# Fitting an antibody to a helix-and-loop surface of a Varibaculum protein

A surface that mixes aliphatic side chains with amides and charges poses an awkward problem: a binder has to cover the greasy parts without stranding polar groups away from water. That is the situation at this site on the UPF0237 protein HMPREF1862_00231 from Varibaculum, where helices meet a largely polar loop. The binder is an antibody Fv. All structures and binding outcomes here are computed predictions, and none comes from an assay.

Target sequence: MKKPGSRNREIAGKERKLKHVKAIMTVTGIDHTGIIAAVSQALAQNQVNITNVSQTLMDEYFTMIMQLEFDENQIGLAQVQVAMAPVEEAERLVIKVQAEELFNAMHKL

Starting design: VH: EVKLLESGPGLVAPSESLSITCTISGFSDTNFFISWIRQPPGKGLEWLGVIAATGAKYFNSLFKSRLSITRDNSKSQVFLEMDSLQTDDTAMYYCAKLFDNSDGEYWGQGTSVTVSS VL: EIVMTQSPKFMSTSIGDRVNITCKATQNIGDYLTWYQQKPGQSPQALIFLASDRNTGVPARFTGSGSGTDFTLTINNVKSEDLADYFCLQSDDVPYTFGSGTKLEIK

Folding the sequences together gives this model.
């Protein structure tokens, strides 16, 4: 047996497409103090880098879209969503994380 | 080398609670996520939920109201608790570290839980 | 929640045959799909990661194909030790969801 299964990006002789995954995260809810701090802290705790942020308030409605980058060898896409679940509950937010490629395929032609 | 072993009660009376311990050896990664999965006799697999090393959790909505997942990193243990068991909760219960790009996939051998009076 | 529809539920086949097992997802999951084999009395073992990448030690006669919503596990040259249940799992989004399973019998 030559190859470890999970750590080797050499499964079937292939390099996996993205070691540094780019993702889009959307955050919506009713505005209150501490939303950005809570979201950012959870991302930092999981080694997820924020590469771009756009945030808007419409009356009491908070909306934010973030571009994220992370090493999929350290944390997976769905695991980032799991890491956000405590923030969703504590701050009463809706947070959704999608791979940028899937996001673009769903929303652009 | 990561190994997982479930330890549970075997037999539980209806309306009682279930508690299962997953003991992990070879644990060294603070980013190690543990899932709980069950398999009723003759049926497929049901993913119950997951806990991160940080304690962040996500539960399958079908079980969320009666499910608790916790972990003690100092003992390398993860705990599943489920309330108000009924006979259709009879199943093999597994803990698993499911595939991510950083590590392999590891399943415990499972522990059988029978809910019967 | 992403529903995985797996077929067939049951298949009886002969040694040497080719078998196809399919999973269909209710939304695009990219290639975030794992195939499992579960032999009687054992826990599941991963065969194929990321739709097509064989796990270490898995014979080349097991191949995975597809992406997006339609996925296929192919078993070429079926052997007696392939008697098992087979499942898919999507890991694109939580909650993770399994296909209903395929019981493969060898005549």
């Amino acid at each position: 047996m030559k190859k470890p299964g999970s750590r080797n990006r050499e499964i079937a002789g292939k390099e996996r497409k993205l070691k540094h995954v780019k993702a889009i995260m959307t955050v919506t809810g009713i505005d209150h103090t501490g939303i950005i701090a809570a979201v950012s802290q959870a991302l930092a705790q999981n080694q997820v880098n924020i590469t771009n942020v756009s945030q808007t308030l419409m009356d009491e409605y908070f909306t934010m879209i973030m571009q994220l980058e992370f090493d999929e060898n350290q944390i997976g896409l769905a695991q980032v969503q799991v890491a956000m679940a405590p923030v969703e509950e504590a701050e009463r937010l809706v947070i959704k994380v999608q791979a940028e490629e899937l996001f673009n395929a769903m929303h652009k032609l | 080398e990561v190994k997982l072993l479930e330890s549970g009660p075997g037999l539980v009376a209806p309306s009682e609670s279930l508690s299962i311990t997953c003991t992990i050896s070879g644990f060294s990664d603070t980013n190690f996520f543990i899932s709980w999965i069950r398999q009723p006799p003759g049926k497929g697999l049901e993913w119950l939920g997951v806990i991160a090393a940080t304690g962040a959790k996500y539960f399958n909505s079908l079980f969320k109201s009666r499910l608790s997942i916790t972990r003690d990193n100092s003992k390398s243990q993860v705990f599943l608790e489920m309330d108000s068991l009924q006979t259709d909760d009879t199943a093999m219960y597994y803990c698993a570290k499911l595939f991510d790009n950083s590590d392999g996939e590891y399943w415990g051998q499972g522990t059988s839980v029978t809910v019967s009076s | 929640e992403i529903v995985m529809t797996q077929s067939p539920k049951f298949m009886s086949t002969s040694i040497g045959d080719r078998v196809n097992i399919t999973c269909k997802a209710t939304q695009n999951i990219g290639d975030y799909l794992t195939w499992y084999q579960q032999k009687p009395g054992q826990s599941p073992q991963a065969l194929i990661f990321l739709a097509s990448d064989r796990n270490t030690g898995v014979p080349a006669r097991f191949t995975g194909s597809g992406s997006g919503t339609d996925f296929t596990l192919t078993i070429n040259n079926v052997k007696s030790e392939d008697l098992a249940d087979y499942f898919c799992l999507q890991s694109d989004d939580v909650p993770y969801t399994f296909g209903s399973g395929t019981k493969l019998e060898i005549k």

Numbering is sequential along each chain rather than by an antibody scheme. Binder residues carry the prefix VH or VL, and unprefixed residues are the target's. Each round modifies the current lead, initially the starting design.

## Round 1: VL Gly30→Ser

For the VL Gly30→Ser variant, we'd expect binding on par with the current lead's. The glycine, in CDR-L1, grazes Leu102, whereas the serine finds no lasting partner as the pose shifts. A hydroxyl probably has little to offer a leucine, and the substitution is dropped.

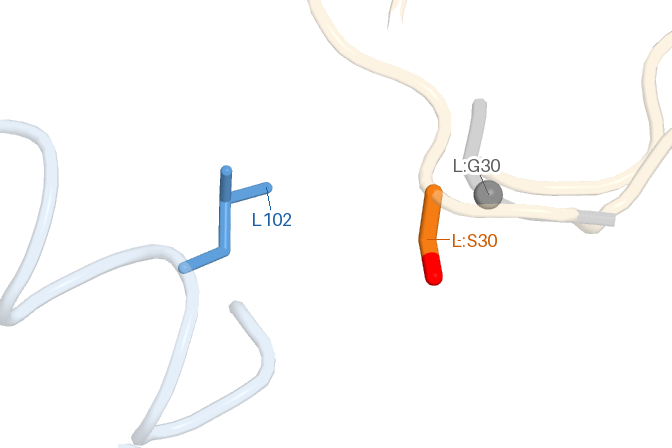
VL Gly30→Ser near Leu102, with the old side chain gray, the new one orange and the target's residues blue. Only one of the repeated predictions is pictured each time, with dashes for its possible hydrogen bonds; only those that persist from model to model count as bonds in the text.

## Round 2: VH Ser102→Ala and VL Ser52→Pro

With VH Ser102→Ala and VL Ser52→Pro, predicted affinity stays level. In CDR-H3, the alanine still rests against Asn73 but loses the serine's hydrogen bond to that backbone. VL position 52 has no steady contact either way. As the pose moves, VL Asp93 loses its salt bridge to Lys96, while VL Asp31 gains one to Lys19 but approaches the like-charged Glu72. These effects may cancel; neither substitution is kept.

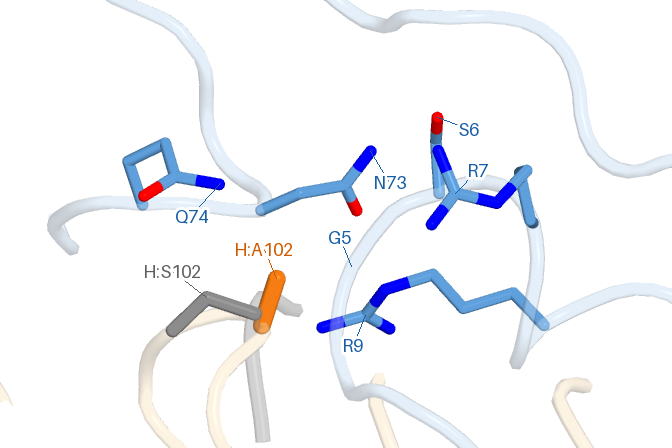
VH Ser102→Ala, with Arg7, Arg9, Asn73 and Gln74.

## Round 3: VL Tyr32→Trp and VL Asn55→Lys

Judged against the current lead, the variant with VL Tyr32→Trp and VL Asn55→Lys has a looser predicted hold. The CDR-L1 tyrosine hydrogen-bonds to Glu72, while the CDR-L2 asparagine only brushes Gly5. Losing the hydroxyl is a plausible cause, but the variant cannot be placed reliably, and the paired changes cannot be separated.

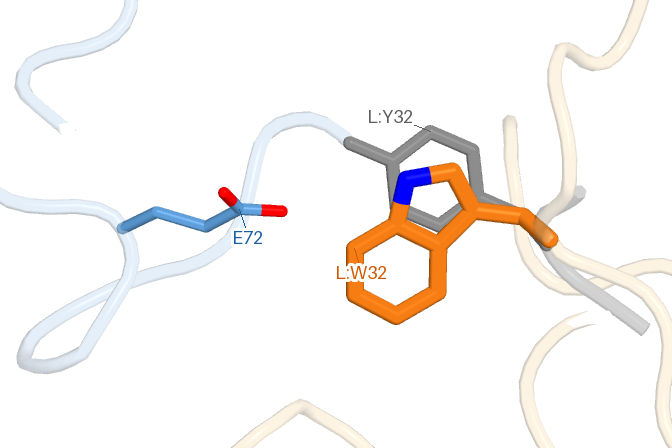
VL Tyr32→Trp, with Glu72.

## Round 4: VH Phe33→Trp

Within CDR-H1, VH Phe33→Trp decreases predicted affinity. The phenylalanine lies against Gln79 and Val82 on a target helix. The larger indole may not fit there, although without a dependable pose for the variant that remains a guess.

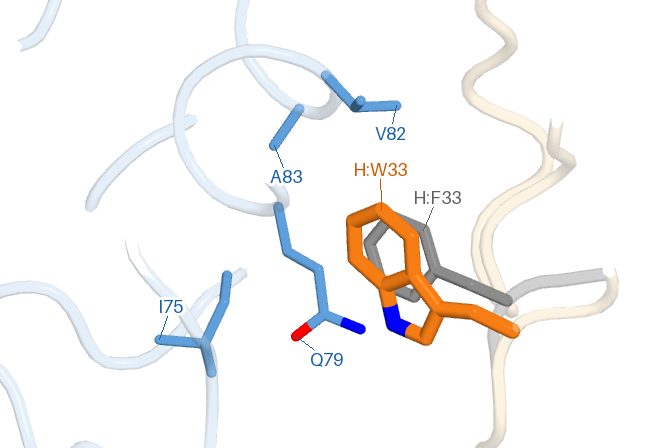
VH Phe33→Trp, with Ile75, Gln79, Val82 and Ala83.

## Round 5: VH Asp100→Asn and VH Asn101→Gly

With VH Asp100→Asn and VH Asn101→Gly, we'd expect stronger binding, and this variant becomes the current lead. The aspartate's hydrogen bond to Gln79 gives way to glancing contacts there and along Glu72 to Gly76. The glycine skims Glu72 and Asn73 as its predecessor does, but no longer reaches Arg9 or Arg16. In the shifted pose, VH Phe33 also meets Ile75. Shedding a charge and freeing the backbone may help CDR-H3 settle, but the credit belongs to the pair.

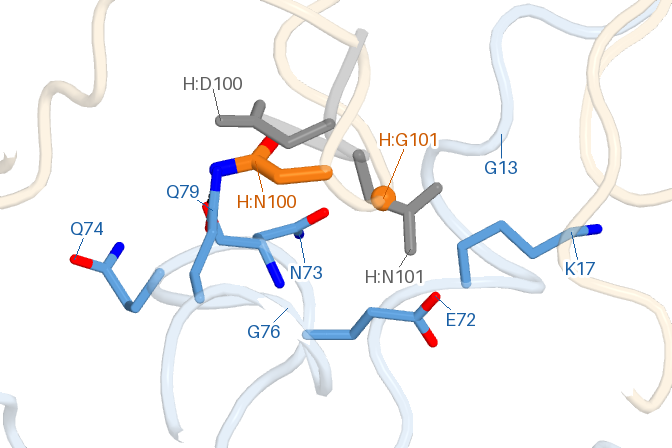
VH Asp100→Asn and VH Asn101→Gly, with Glu72, Asn73, Gln74, Gly76 and Gln79.

## Round 6: VH Asn31→Leu and VH Ser102→Gln

For the variant with VH Asn31→Leu and VH Ser102→Gln, computed affinity falls. The CDR-H1 leucine cannot reproduce the asparagine's hydrogen bond to the Gln74 backbone. The glutamine stays against Asn73, but the backbone hydrogen bond there disappears too. Either loss could account for the decline.

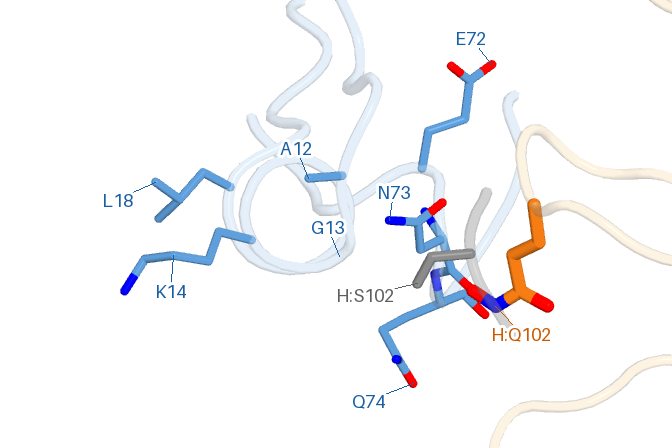
VH Ser102→Gln, with Glu72, Asn73 and Gln74.

## Round 7: VH Gly101→Pro

The VH Gly101→Pro variant's modelled hold is neither firmer nor looser than the current lead's. Proline leans on Ile11 and Asn73, and in the altered pose VH Ser102 bonds to Asn73 backbone to backbone. However, VH Tyr58 leaves Val82, and VL Asp31 again pairs with Lys19 while nearing Glu72. The trades apparently balance, and glycine stays.

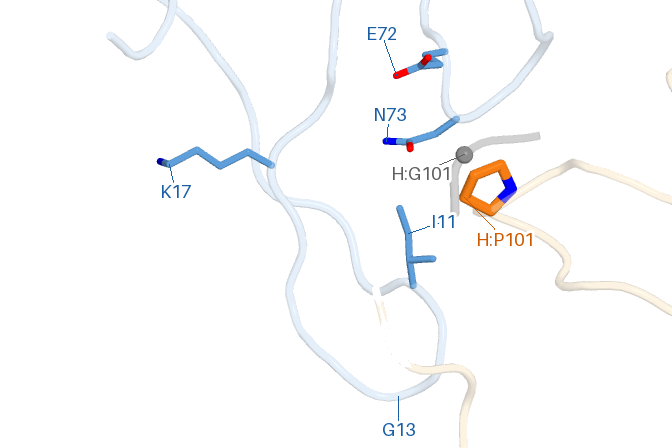
VH Gly101→Pro, with Ile11, Glu72 and Asn73.

## Round 8: VL Val94→Gly

Within CDR-L3, VL Val94→Gly sharply decreases predicted affinity. The valine makes only light contact with Ala78, Gln81 and Val82, yet without it no convincing pose emerges. Such slight contacts hardly explain so large a loss; perhaps the branched side chain also steadies the loop.

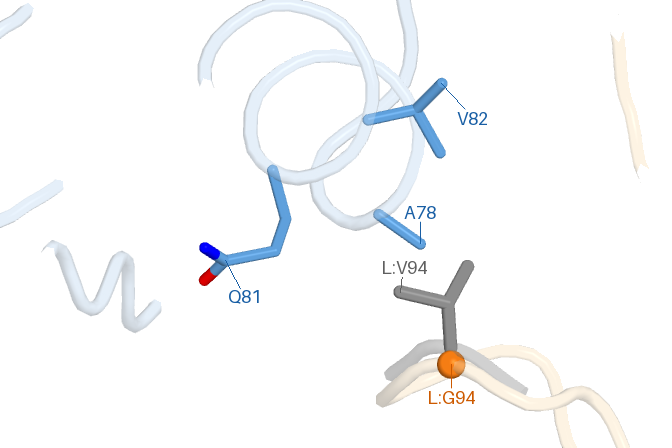
VL Val94→Gly laid onto the earlier design's pose, with Ala78, Gln81 and Val82.

## Round 9: VH Phe99→Met

For the VH Phe99→Met variant, we'd expect far stronger binding, and it takes over as the current lead. Neither side chain has a persistent target contact, so the effect looks indirect. The pose shifts and VH Asp103 comes to rest on Asn73, suggesting that the flexible methionine lets CDR-H3 sit differently.

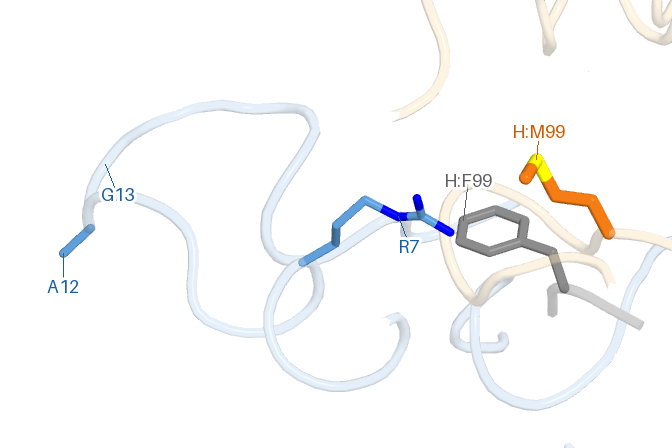
VH Phe99→Met, with Arg7, Ala12 and Gly13.

## Round 10: VH Ala56→Ser and VH Ser102→Ile

With VH Ala56→Ser and VH Ser102→Ile, predicted affinity falls steeply. In CDR-H2, serine keeps the alanine's contacts with Val82 and Pro86 but brings a hydroxyl to a nonpolar patch. The isoleucine reaches Arg9 and Ile11 and retains the backbone hydrogen bond to Asn73, while forfeiting the side-chain one. Either change in polarity could be costly.

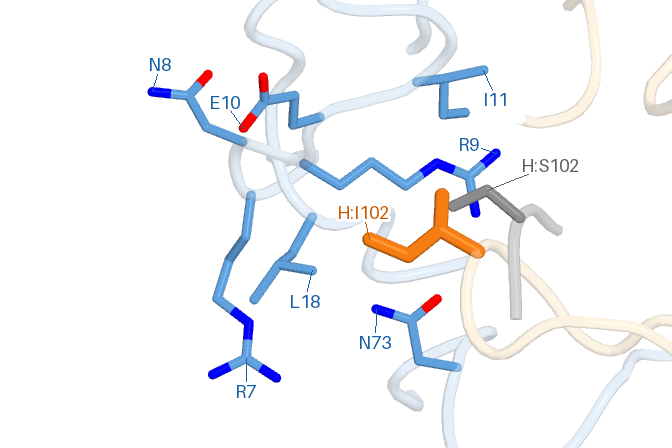
VH Ser102→Ile, with Arg9, Ile11 and Asn73.

## Round 11: VL Tyr32→Val

Against the current lead, the VL Tyr32→Val variant's computed hold is looser. Tyrosine here both hydrogen-bonds to Glu72 and lies against Leu77. Valine maintains neither contact, presumably for lack of reach, and the pose moves.

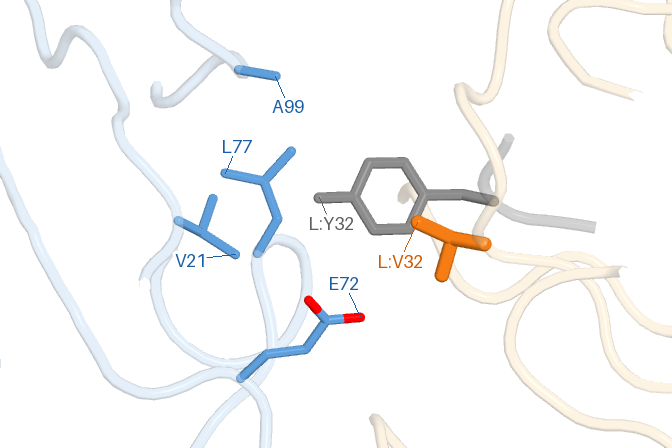
VL Tyr32→Val, with Val21, Glu72, Leu77 and Ala99.

## Round 12: VH Ser102→Gly and VL Gly30→Leu

Together, VH Ser102→Gly and VL Gly30→Leu leave predicted affinity about the same. The glycine gives up the hydrogen bonds to Asn73, while the leucine settles against Glu101 and Leu102. A gain may offset a loss, or both may matter little. Neither is carried forward from this round.

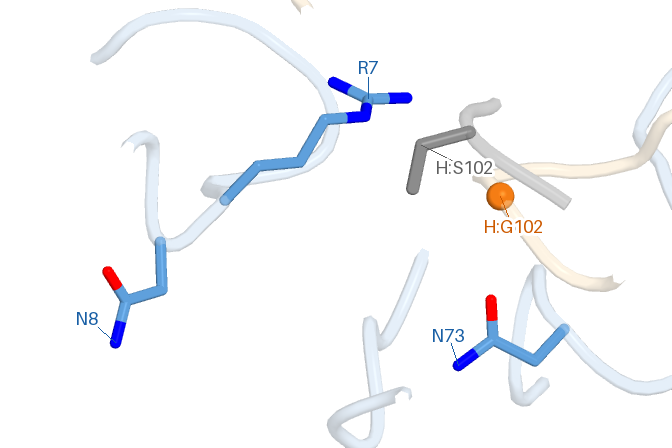
VH Ser102→Gly, with Arg7, Asn8 and Asn73.

## Round 13: VH Gly104→Pro and VL Val94→Met

With VH Gly104→Pro and VL Val94→Met, we'd expect much weaker binding. In the current lead, the glycine has no stable target contact and the valine sits on Val82; the variant has no trustworthy pose. Proline could distort CDR-H3, or methionine could fit poorly in the valine's place.

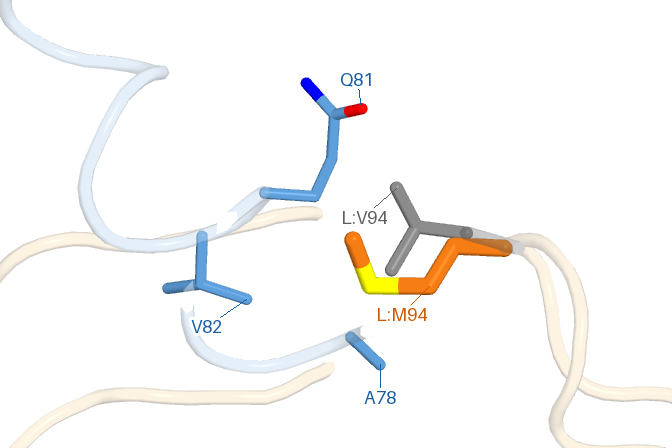
VL Val94→Met, with Ala78, Gln81 and Val82.

## Round 14: VH Asp103→Glu and VL Val94→Leu

For the variant with VH Asp103→Glu and VL Val94→Leu, modelled affinity falls. Glutamate preserves the contact with Asn73, leucine spreads beyond Val82 to Ala78 and Gln81, and VL Asp31 gains a salt bridge to Arg9. The contacts do not explain this result.

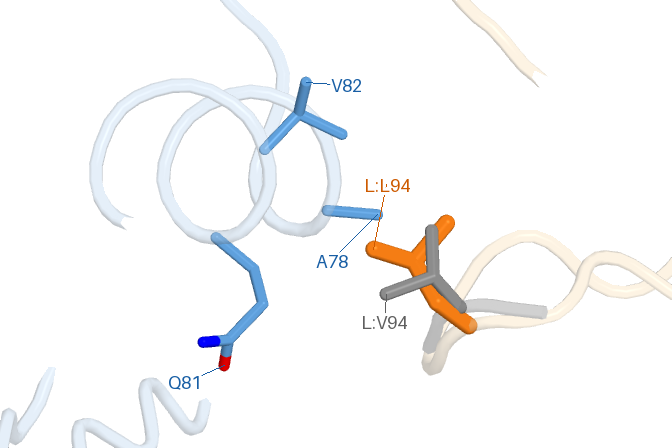
VL Val94→Leu, with Ala78, Gln81 and Val82.

## Round 15: VL Gly30→Leu

With VL Gly30→Leu alone, the predicted hold is neither firmer nor looser. Leucine again covers Glu101 and Leu102, where glycine merely grazes the latter, but VH Ser102 loses a hydrogen bond to Asn73. The added contact seems insufficient by itself, and the current lead stands.

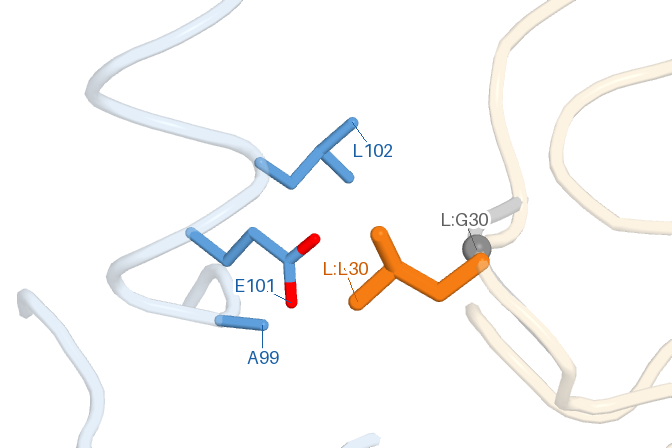
VL Gly30→Leu, with Ala99, Glu101 and Leu102.

## Round 16: VL Asn55→Val and VL Thr56→His

Within CDR-L2, VL Asn55→Val and VL Thr56→His do not appreciably alter computed affinity. Neither position engages the target consistently before or after, which probably explains the indifference. Both substitutions are set aside.

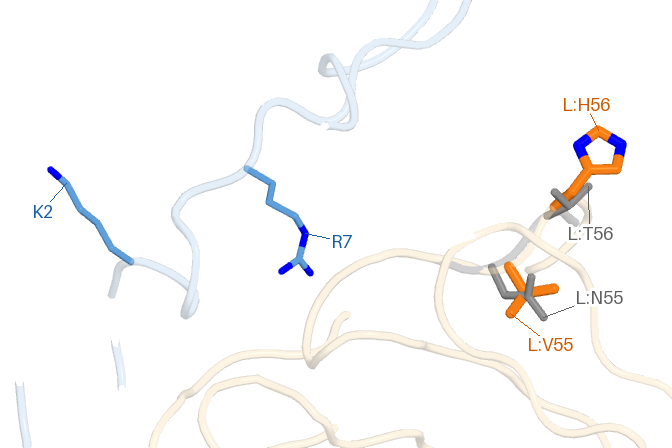
VL Asn55→Val and VL Thr56→His, with Lys2 and Arg7.

## Round 17: VL Gly30→Leu and VL Asp92→Phe

With VL Gly30→Leu and VL Asp92→Phe, we'd expect stronger binding, and both enter the current lead. The CDR-L3 aspartate only skirts Leu77, Ala78 and Leu102, whereas phenylalanine presses against Leu77 and Leu102. VL Leu30 covers Glu101 and Leu102, and the salt bridge from VL Asp93 to Lys96 is lost. Since the leucine alone is neutral, exchanging a carboxylate for a ring on this hydrophobic patch likely makes the difference, though the ring may need the leucine beside it.

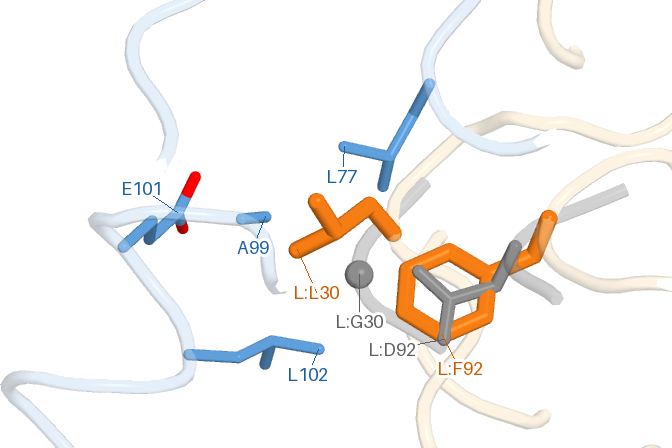
VL Gly30→Leu and VL Asp92→Phe, with Leu77, Ala99, Glu101 and Leu102.

## Round 18: VH Tyr58→Ser

For the VH Tyr58→Ser variant, predicted affinity stays level. Serine still contacts Val82 from CDR-H2, so the aromatic ring appears dispensable. With nothing gained, the tyrosine remains.

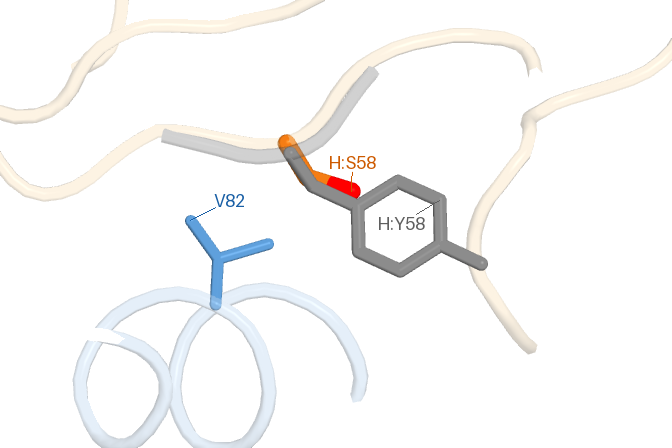
VH Tyr58→Ser, with Val82.

## The resulting design and what the target favors

The best design overall is that of round 17, predicted to bind far more strongly than the start. It carries VH Phe99→Met, VH Asp100→Asn, VH Asn101→Gly, VL Gly30→Leu and VL Asp92→Phe, and its interface is modelled with confidence.

Final design: VH: EVKLLESGPGLVAPSESLSITCTISGFSDTNFFISWIRQPPGKGLEWLGVIAATGAKYFNSLFKSRLSITRDNSKSQVFLEMDSLQTDDTAMYYCAKLMNGSDGEYWGQGTSVTVSS VL: EIVMTQSPKFMSTSIGDRVNITCKATQNILDYLTWYQQKPGQSPQALIFLASDRNTGVPARFTGSGSGTDFTLTINNVKSEDLADYFCLQSFDVPYTFGSGTKLEIK

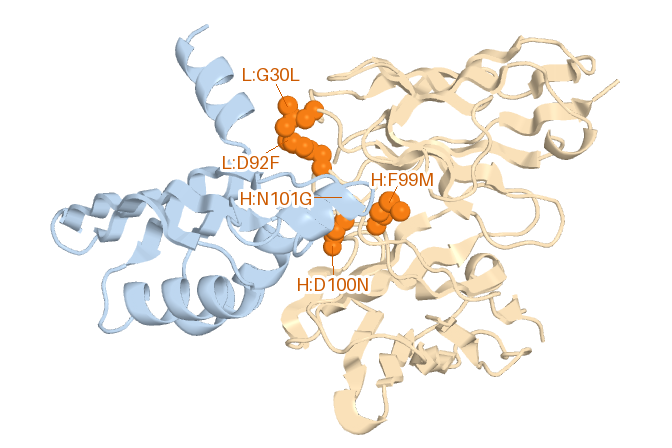
The whole final complex, with the target pale blue, the binder pale orange and side chains that differ from the start as orange spheres.

The predictions favor well-fitted nonpolar cover on the helices. VH Phe33, VH Val50, VH Ala56, VH Tyr58 and VL Val94 gather around Val82, with VL Tyr96 on Ala78. VL Phe92 spans Leu77 and Leu102, joined at the latter by VL Leu30 and VL Asn28. VL position 32 prefers tyrosine, which in the final model lies against Glu72 and Leu77 without its earlier hydrogen bond.

Around the polar loop, the predictions favor compact polar residues: VH Asn100 hydrogen-bonds to Gln79, VH Ser102 does so to Asn73, and VH Asp103 rests against that same asparagine. Behind them, VH position 101 accepts glycine or proline, and methionine is much preferred to phenylalanine at VH position 99 despite having no steady target contact.

The predictions argue against enlarging VH Phe33 to tryptophan, shrinking VL Tyr32 to valine or stripping VL Val94 to glycine. Longer side chains at VL position 94 or VH position 102, serine at VH position 56 and leucine at VH position 31 also look risky, though that evidence comes only from paired substitutions. Extra contact alone is an unreliable guide here, and the size and polarity of each side chain seem to matter more.